# Mutational analysis of an antibody Fv against a DUF3303 protein

The target is a DUF3303 domain-containing protein from Alphaproteobacteria.

Target sequence: MRMMMRFSIPVERGNEAFEDGTLGQVIQTVITETKAEAAYFMLEGGERTGYIFFDLEDVALLPKWNEIMFAALDAAIDVVPALTFDDLKRGLSS

Starting Fv, with heavy chain (HC) and light chain (LC) each numbered sequentially: VH: QVQLVQSGAEVKKPGASVKVSCKASGYTSDDYYLHWVRQAPGQGLEWMGETLFKYGFTTYNEKFKGKATMTRDTSTSTAYMELSSLRSEDTAVYYCTIKILRGGYKVYWGQGTLVTVSS VL: DIVMTQTPLSLSVTPGQPASISCRSSQSLTDFFFGTFLEWYLQKPGQSPKLLIYKGSNRASGVPDRFSGSGSGTDFTLKISRVEAEDVGVYYCFQTAQFPYTFGQGTKLEIK

Computed backbone of the complex, before any changes:
Amino acid sequence: MRMMMRFSIPVERGNEAFEDGTLGQVIQTVITETKAEAAYFMLEGGERTGYIFFDLEDVALLPKWNEIMFAALDAAIDVVPALTFDDLKRGLSS
Amino acid sequence: QVQLVQSGAEVKKPGASVKVSCKASGYTSDDYYLHWVRQAPGQGLEWMGETLFKYGFTTYNEKFKGKATMTRDTSTSTAYMELSSLRSEDTAVYYCTIKILRGGYKVYWGQGTLVTVSS
Amino acid sequence: DIVMTQTPLSLSVTPGQPASISCRSSQSLTDFFFGTFLEWYLQKPGQSPKLLIYKGSNRASGVPDRFSGSGSGTDFTLKISRVEAEDVGVYYCFQTAQFPYTFGQGTKLEIK
């Protein structure tokens, strides 16, 4: 199932993780483990924010990936299904 | 005081396997990245892969996928790298190195393990 | 893969004189969001590598202030203001911007 993971990092922790190199390292780990098809990074609400799109093969994988970001980055995380236009058309046609 | 102690030198014949260990001591957390780096005789350094130790997530350099298998045991704070189907080109010093996940930019290296593959 | 190219591959330096080592990457190692993913290591003869510089310009703990790193993007420089006998060894740049992580070829520093 195609998912979008949105994460945001508090300013203070983001600054610490930037200075010690953990910010990029942890995010790279998650992108690699999810086999993300796309990742985008921006500022939202004044916080470092990322959007990762990936195919979720097993829902049981989510706790591990989320715990890494919680523990290492103090991140806030949302994970939701992402629909393609074809998925949307199929869902509205039934 | 963080120390990485690696297993001793190994001499192997082509086709054999070897398992190198790396034990972390003086650090009570398991929140670190552990990397394996090799150095062939007279050559430079080459990154082989990393493991996020607490969770066991491993990223291999594609060059060593199928050659190297990286595992860890959190109860003993020990990482392992197994090299299979050894060839003479696998003769090298193999280092483990860790980077602490929080608490500043701290990097520690093991003493290296010489693996010699000869017929 | 990001290719890391060091120049020179070797240099001989009179004690007390400055030394400079260049490292060029095939892709930018500087990201405004995540920082600079460039480290410098020294491997002294018979020893494991040791971290000198992280994030392109920050000295690691215990590293003498005669060592300095500079640069951004694709061009980085390690400078030694006054070379000492203990500085002999091979210097490597190392990128952690993209898997696989890659080292430069190494620069051997000798005293003449």
């Amino acid at each position: 199932m195609r998912m979008m993971m949105r994460f945001s990092i508090p300013v203070e922790r983001g600054n610490e993780a930037f200075e010690d190199g953990t910010l990029g390292q942890v995010i790279q780990t998650v992108i690699t483990e999810t086999k993300a098809e796309a990742a985008y990074f921006m500022l939202e609400g004044g916080e470092r924010t990322g959007y990762i799109f990936f195919d979720l093969e097993d829902v049981a994988l989510l706790p591990k990936w989320n715990e890494i970001m919680f523990a290492a980055l103090d991140a806030a995380i949302d994970v939701v299904p992402a629909l393609t236009f074809d998925d949307l058309k199929r869902g509205l046609s039934s | 005081q963080v120390q990485l102690v690696q297993s001793g030198a190994e001499v192997k014949k082509p086709g054999a396997s070897v398992k190198v260990s790396c034990k972390a001591s003086g650090y009570t957390s398991d929140d670190y990245y552990l990397h394996w780096v090799r150095q062939a005789p007279g050559q430079g350094l080459e990154w082989m892969g990393e493991t996020l130790f607490k969770y066991g997530f491993t990223t291999y350099n594609e060059k060593f996928k199928g050659k190297a298998t990286m595992t860890r045991d959190t109860s003993t704070s020990t990482a392992y790298m197994e090299l299979s189907s050894l060839r003479s080109e696998d003769t090298a010093v193999y280092y483990c190195t860790i980077k602490i996940l929080r608490g500043g930019y701290k990097v520690y290296w093991g003493q290296g393990t010489l693996v010699t593959v000869s017929s | 893969d990001i290719v890391m190219t060091q120049t020179p591959l070797s240099l001989s330096v009179t004690p007390g004189q400055p030394a400079s080592i260049s490292c060029r990457s095939s892709q930018s190692l500087t990201d405004f969001f995540f920082g600079t993913f460039l480290e410098w290591y020294l491997q002294k003869p018979g020893q494991s590598p040791k971290l000198l510089i992280y994030k392109g310009s920050n000295r690691a703990s215990g590293v003498p202030d005669r060592f300095s790193g500079s640069g951004s993007g694709t061009d980085f420089t390690l400078k030694i203001s006054r070379v000492e006998a203990e500085d002999v060894g091979v210097y490597y740049c190392f990128q952690t911007a993209q898997f696989p992580y890659t080292f430069g070829q190494g620069t051997k520093l000798e005293i003449k």

Nothing here has been measured; all structures and outcomes are computed predictions.

## 1. LC Phe99 to Asn

With LC Phe99 mutated to Asn, predicted affinity is sharply down. The original CDR-L3 ring lies against target Gln28 and Thr32, whereas the variant cannot be placed reliably. This helical surface may prefer a nonpolar partner to a small amide. The starting design remains the parent sequence, the best so far and the basis for the next step.

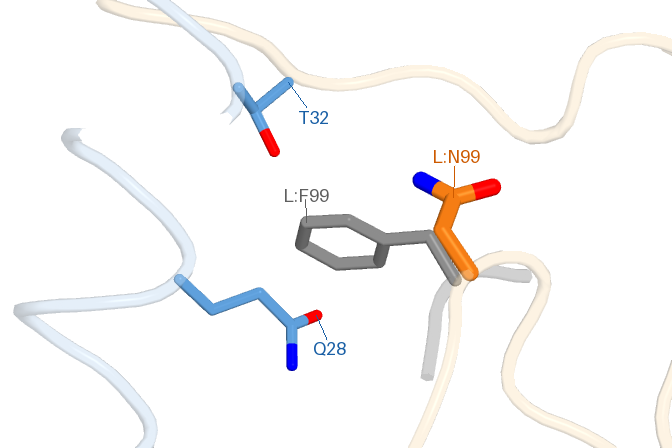
LC Phe99 to Asn overlaid on the parent pose, with the old side chain gray, the new one orange, and target Gln28 and Thr32 blue. Only one of the repeated predictions is pictured each time, with dashes for its possible hydrogen bonds; the description keeps to bonds found in a majority of the models.

## 2. HC Thr58 to Val

Once HC Thr58 becomes Val, the modelled interaction is severely undermined, and the mutation is dropped. This CDR-H2 threonine only grazes target Glu33, yet exchanging its hydroxyl for a methyl leaves no dependable binding mode. The contacts do not explain the loss.

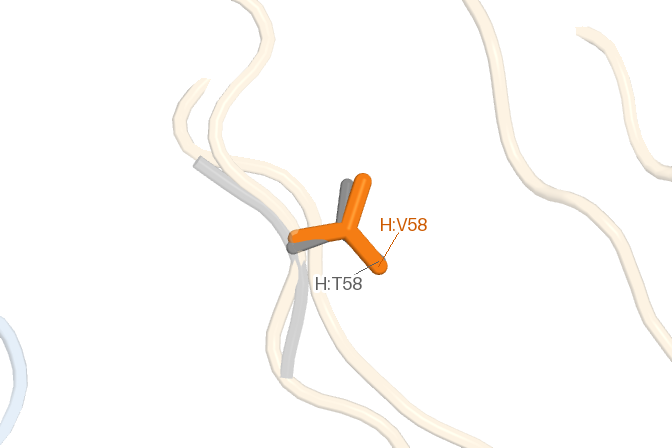
HC Thr58 to Val overlaid on the parent pose, with no target residue near enough to draw.

## 3. HC Arg102 to Lys and LC Phe99 to Ile

Carrying HC Arg102 to Lys and LC Phe99 to Ile, the Fv is greatly impaired in predicted binding. In CDR-H3, Arg102 forms a salt bridge with target Asp74, hydrogen-bonds to the backbone of Ala71 and rests against the like-charged Arg13. Lysine keeps the charge without the guanidinium group, while isoleucine removes the ring beside target Gln28. The variant's placement is uncertain, and this step cannot separate the two effects. Neither mutation is kept.

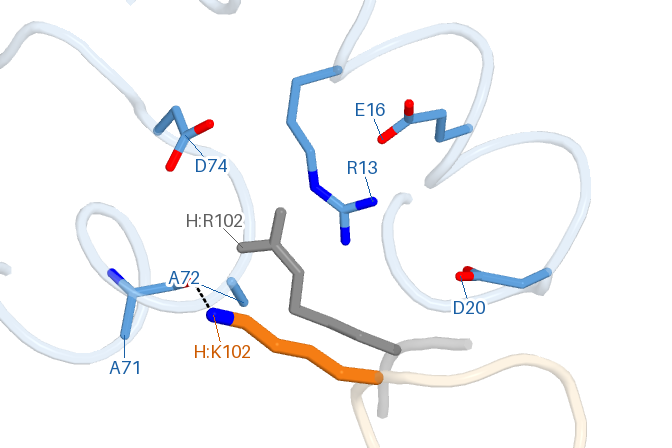
HC Arg102 to Lys, with target Arg13, Ala71, Ala72 and Asp74.

## 4. LC Phe34 to Arg and LC Gly35 to Arg

Set against the parent sequence, LC Phe34 to Arg with LC Gly35 to Arg is computed to be far worse and is discarded. In CDR-L1, Phe34 covers target Leu23, Gly24, Ile27 and Phe41, and Gly35 skims Phe18. Two bulky cations probably suit this hydrophobic patch poorly, although no trustworthy structure emerges to show it.

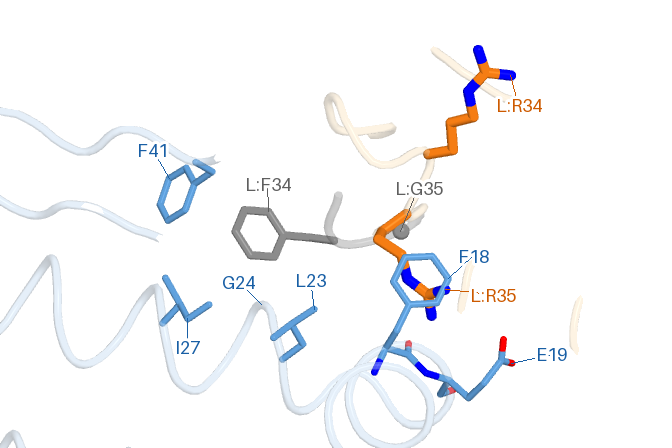
LC Phe34 to Arg and LC Gly35 to Arg overlaid on the parent pose, with target Phe18, Leu23, Ile27 and Phe41.

## 5. HC Tyr105 to Phe and LC Phe99 to Ile

For HC Tyr105 to Phe with LC Phe99 to Ile, the prediction is little change in affinity, so the parent sequence stands. HC Phe105 meets target Asp20 and Gly21 as tyrosine does, suggesting a dispensable hydroxyl. LC Ile99 scarcely reaches target Gln28, and LC Phe33 loses target Arg48. Tolerance of isoleucine here points to HC Lys102, alone or in combination, as the difficulty in step 3.

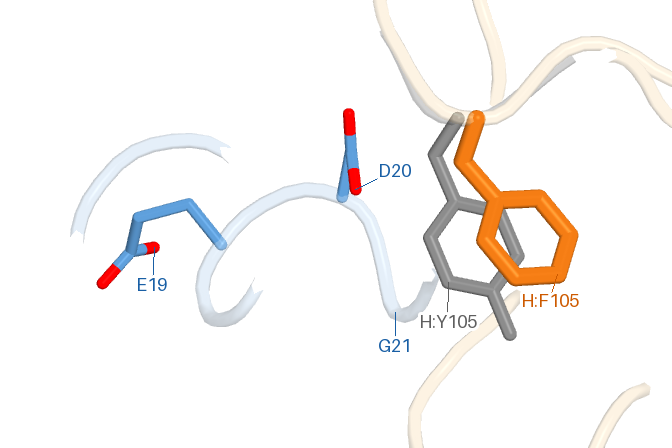
HC Tyr105 to Phe, with target Glu19, Asp20 and Gly21.

## 6. HC Tyr33 to Phe

Should HC Tyr33 become Phe, recognition is expected to continue essentially unaltered. This CDR-H1 position loses hydrogen bonds to target Thr29 and the Gln25 backbone, but its ring still lies along Gln25, Val26 and Thr29. HC Tyr55 gains a bond to the target Glu67 backbone. The ring seems to matter more than the hydroxyl, and the parent sequence is retained.

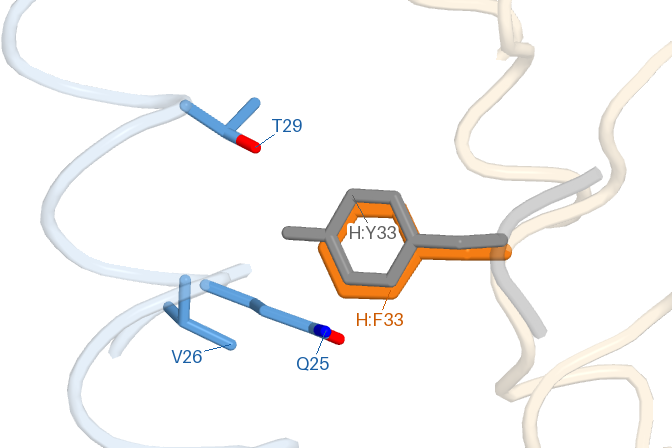
HC Tyr33 to Phe, with target Gln25, Val26 and Thr29.

## 7. HC Gly104 to Arg and LC Tyr101 to Trp

With HC Gly104 to Arg and LC Tyr101 to Trp, predicted affinity is down, and both are set aside. The arginine, like glycine, only brushes target Asp20. The tryptophan preserves the hydrogen bond to target Gln28 and adds packing against Gln25, while HC Thr59 gains a bond to target Glu33. These apparent gains leave the decline unexplained.

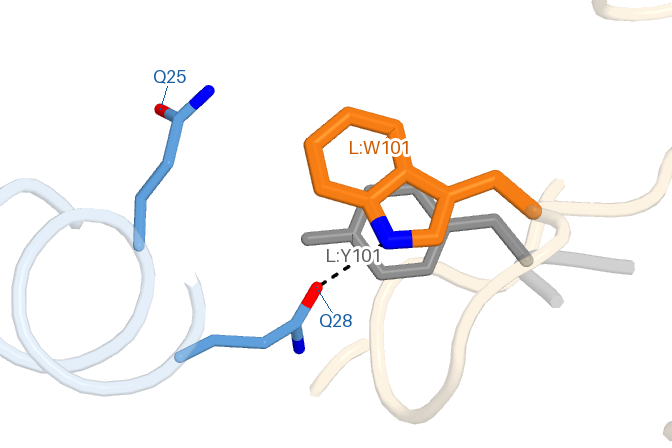
LC Tyr101 to Trp, with target Gln25 and Gln28.

## 8. LC Phe32 to Trp

Once LC Phe32 becomes Trp, the modelled interaction is greatly strengthened. Phenylalanine makes only a glancing contact with target Phe18, whereas tryptophan settles against the strand residues Phe41, Met42 and Leu43. Neighbouring LC Phe33 gains target Leu23, although LC Phe99 loses target Thr32. The larger indole plausibly lets CDR-L1 bury more hydrophobic surface. This variant becomes the parent sequence.

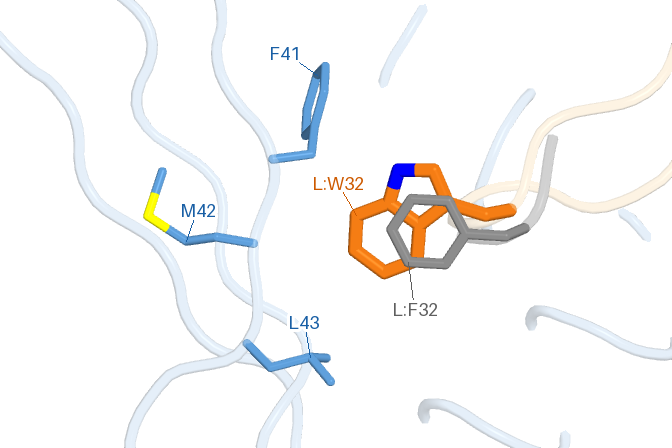
LC Phe32 to Trp, with target Phe41, Met42 and Leu43.

## 9. HC Tyr105 to Lys

Carrying HC Tyr105 to Lys, the Fv is about level with the parent sequence in predicted binding. Lysine stays against target Asp20, without forming a salt bridge, and gives up Gly21. HC Arg102 gains a bond to the target Ala72 backbone, but LC Lys55 loses its bond to target Phe18 and LC Tyr101 its packing on target Gln28. These shifts may cancel, and the variant is not adopted.

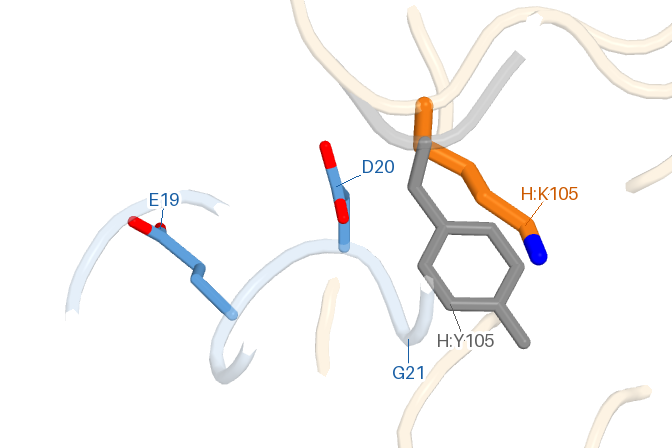
HC Tyr105 to Lys, with target Glu19, Asp20 and Gly21.

## 10. HC Tyr55 to Arg and HC Gly103 to Arg

Compared with the parent sequence, HC Tyr55 to Arg with HC Gly103 to Arg is computed to be much worse and is rejected. HC Tyr55 spans target Lys64, Glu67 and Ile68, while HC Gly103 hardly meets target Asp20. The variant has no well-defined position on the target. Lost aromatic packing, repulsion from target Lys64 or crowding of CDR-H3 could each contribute.

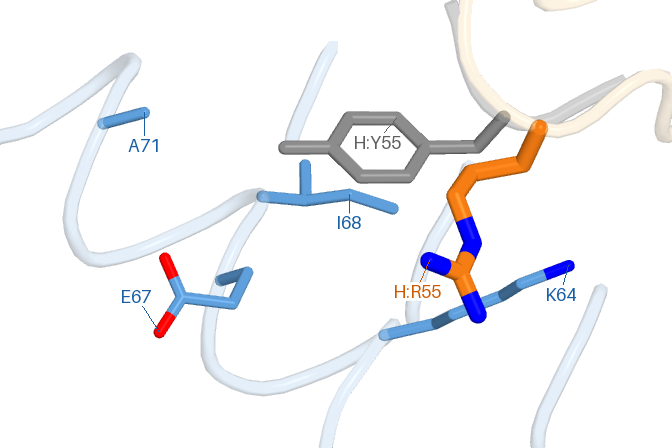
HC Tyr55 to Arg overlaid on the parent pose, with target Lys64, Glu67, Ile68 and Ala71.

## 11. HC Tyr33 to Gln and HC Gly104 to His

For HC Tyr33 to Gln with HC Gly104 to His, the predicted outcome is a large loss of affinity, and neither is kept. Glutamine still touches target Gln25 but forfeits both hydrogen bonds and the packing on Val26 and Thr29. Histidine remains marginal to target Asp20. LC Tyr101 releases target Gln28, though HC Glu50 and Leu52 pick up target Thr29. Read with step 6, this suggests a need for the ring, but the histidine may also be costly.

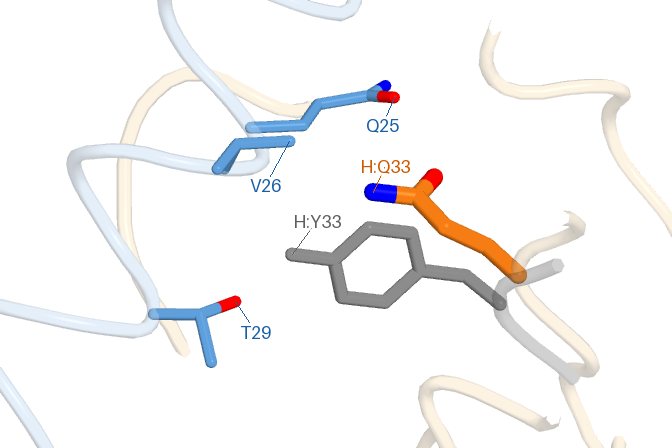
HC Tyr33 to Gln, with target Gln25, Val26 and Thr29.

## 12. HC Lys99 to Ile and LC Gly35 to Ala

Should HC Lys99 become Ile and LC Gly35 become Ala, recognition is expected to deteriorate severely, so the parent sequence stands. Isoleucine cannot reproduce the lysine's hydrogen bond to the target Asp20 backbone, and alanine may constrain CDR-L1 near target Phe18. Without a reliable model of the complex, both explanations remain tentative.

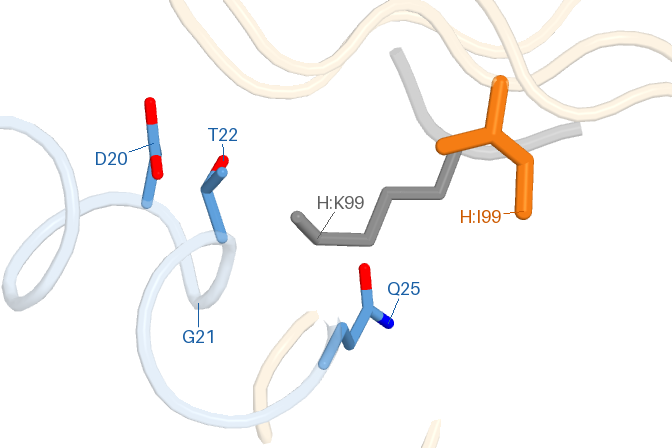
HC Lys99 to Ile, with target Asp20, Gly21, Thr22 and Gln25.

## 13. HC Tyr105 to Lys and LC Tyr101 to Arg

With HC Tyr105 to Lys and LC Tyr101 to Arg, predicted affinity is up, and both enter the parent sequence. The lysine lies against target Asp20 and now bonds to its backbone. The arginine keeps tyrosine's hydrogen bond to target Gln28 without its packing, and the LC Thr96 backbone gains a bond to the same residue. HC Tyr33 loses packing on target Thr29. Because the lysine alone is neutral in step 9, the gain appears to require the arginine, by itself or in cooperation.

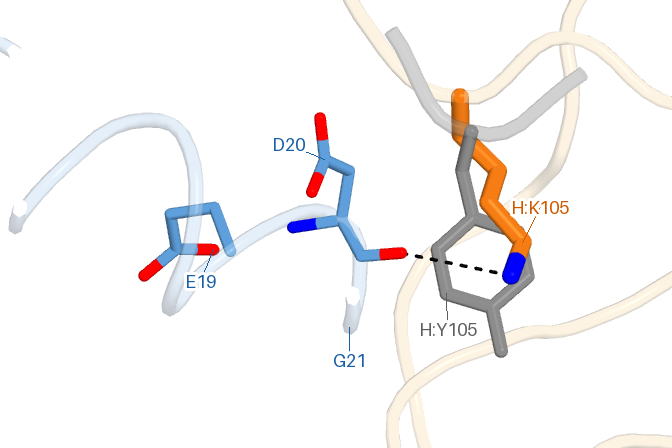
HC Tyr105 to Lys, shown beside target Glu19, Asp20 and Gly21.

## 14. HC Phe57 to Val and HC Lys99 to Asn

Once HC Phe57 becomes Val and HC Lys99 becomes Asn, the modelled interaction is strengthened, and both are carried forward. In CDR-H2, valine retains target Thr29 and Glu33 but relinquishes Lys64, Trp65 and Ile68. Asparagine hydrogen-bonds to target Gln25, which the lysine by now only grazes, while HC Leu101 and Lys105 lose bonds to target Thr22 and Asp20, respectively. The short amide may fit the site better, but neither mutation is tested alone.

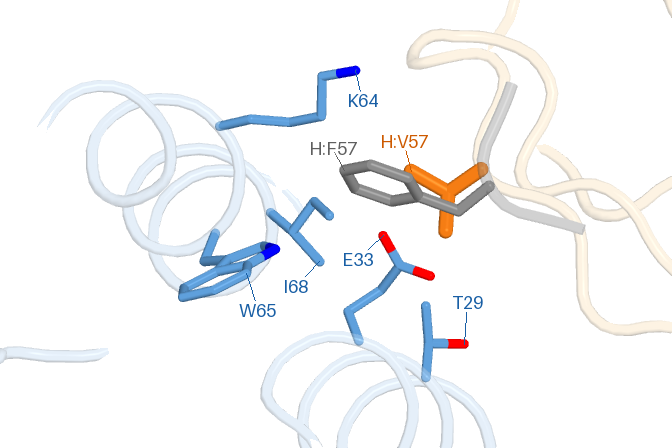
HC Phe57 to Val, with target Thr29, Glu33, Lys64, Trp65 and Ile68.

## 15. LC Phe33 to Val and LC Phe99 to Thr

Carrying LC Phe33 to Val and LC Phe99 to Thr, the Fv is heavily impaired in predicted binding, and the pair is dropped. LC Phe33 nestles among target Leu23, Phe41, Met42 and Arg48, whereas valine merely skims Phe18, Leu23 and Phe41. Threonine gives up target Gln28 and finds no lasting partner. LC Trp32 also loses target Met42, and LC Lys55 its salt bridge to target Glu19. The smaller side chains probably leave this surface underfilled, though their shares are unresolved.

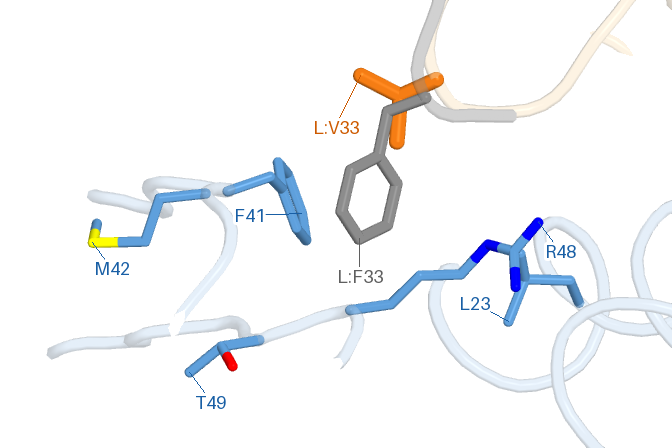
LC Phe33 to Val, with target Leu23, Phe41, Met42 and Arg48.

## 16. HC Ile100 to Leu and HC Arg102 to Gly

Against the parent sequence, HC Ile100 to Leu with HC Arg102 to Gly is computed to be roughly equivalent and is not adopted. Leucine, like isoleucine, scarcely contacts target Thr22. Glycine loses the salt bridge to target Asp74 and the bonds to the Ala71 and Ala72 backbones. Relief of repulsion from target Arg13 might compensate, which would also fit step 3, where lysine keeps the charge with less hydrogen-bonding capacity.

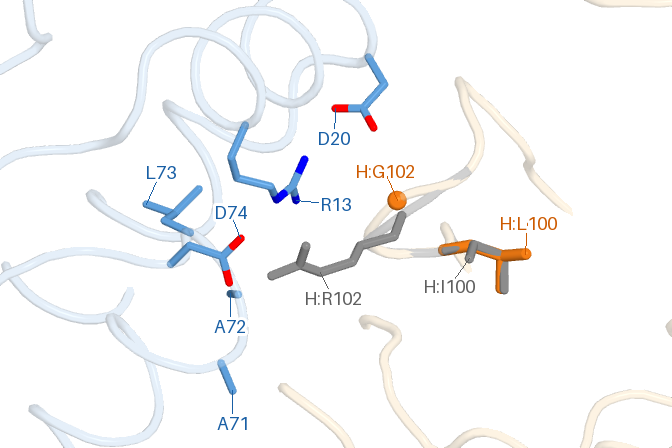
HC Arg102 to Gly and HC Ile100 to Leu, with target Arg13, Asp20, Ala71, Ala72 and Asp74.

## The resulting design and the target's preferences

The best design is that of step 14, predicted to bind far better than the start through a confidently modelled interface. It combines LC Phe32 to Trp, LC Tyr101 to Arg, HC Phe57 to Val, HC Lys99 to Asn and HC Tyr105 to Lys.

Final sequence: VH: QVQLVQSGAEVKKPGASVKVSCKASGYTSDDYYLHWVRQAPGQGLEWMGETLFKYGVTTYNEKFKGKATMTRDTSTSTAYMELSSLRSEDTAVYYCTINILRGGKKVYWGQGTLVTVSS VL: DIVMTQTPLSLSVTPGQPASISCRSSQSLTDWFFGTFLEWYLQKPGQSPKLLIYKGSNRASGVPDRFSGSGSGTDFTLKISRVEAEDVGVYYCFQTAQFPRTFGQGTKLEIK

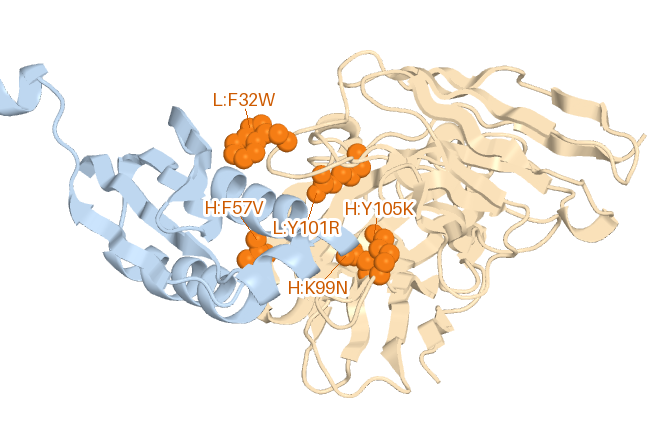
The final complex, with the target pale blue, the Fv pale orange and side chains that differ from the start as orange spheres.

The predictions chiefly favor large aromatic residues in CDR-L1, where LC Trp32, Phe33 and Phe34 cover target Leu23, Ile27 and Phe41 through Leu43. Along the target helix bearing Gln25, Gln28 and Thr29, they favor a ring at HC 33, a nonpolar side chain at LC 99, and hydrogen-bonding partners such as HC Asn99 and LC Arg101. HC Leu52 and Tyr55 cover target Ile68, and LC Lys55 pairs with target Glu19, although none is probed in isolation.

HC 105 accepts Tyr, Phe or Lys, and in paired mutations HC 57 accepts Val and HC 102 Gly. The predictions disfavor shrinking or charging the CDR-L1 aromatics, small polar residues at LC 99, and valine at HC 58. Every variant replacing LC Gly35, HC Gly103 or HC Gly104 also fares worse, always alongside another mutation, so keeping these glycines is the cautious choice.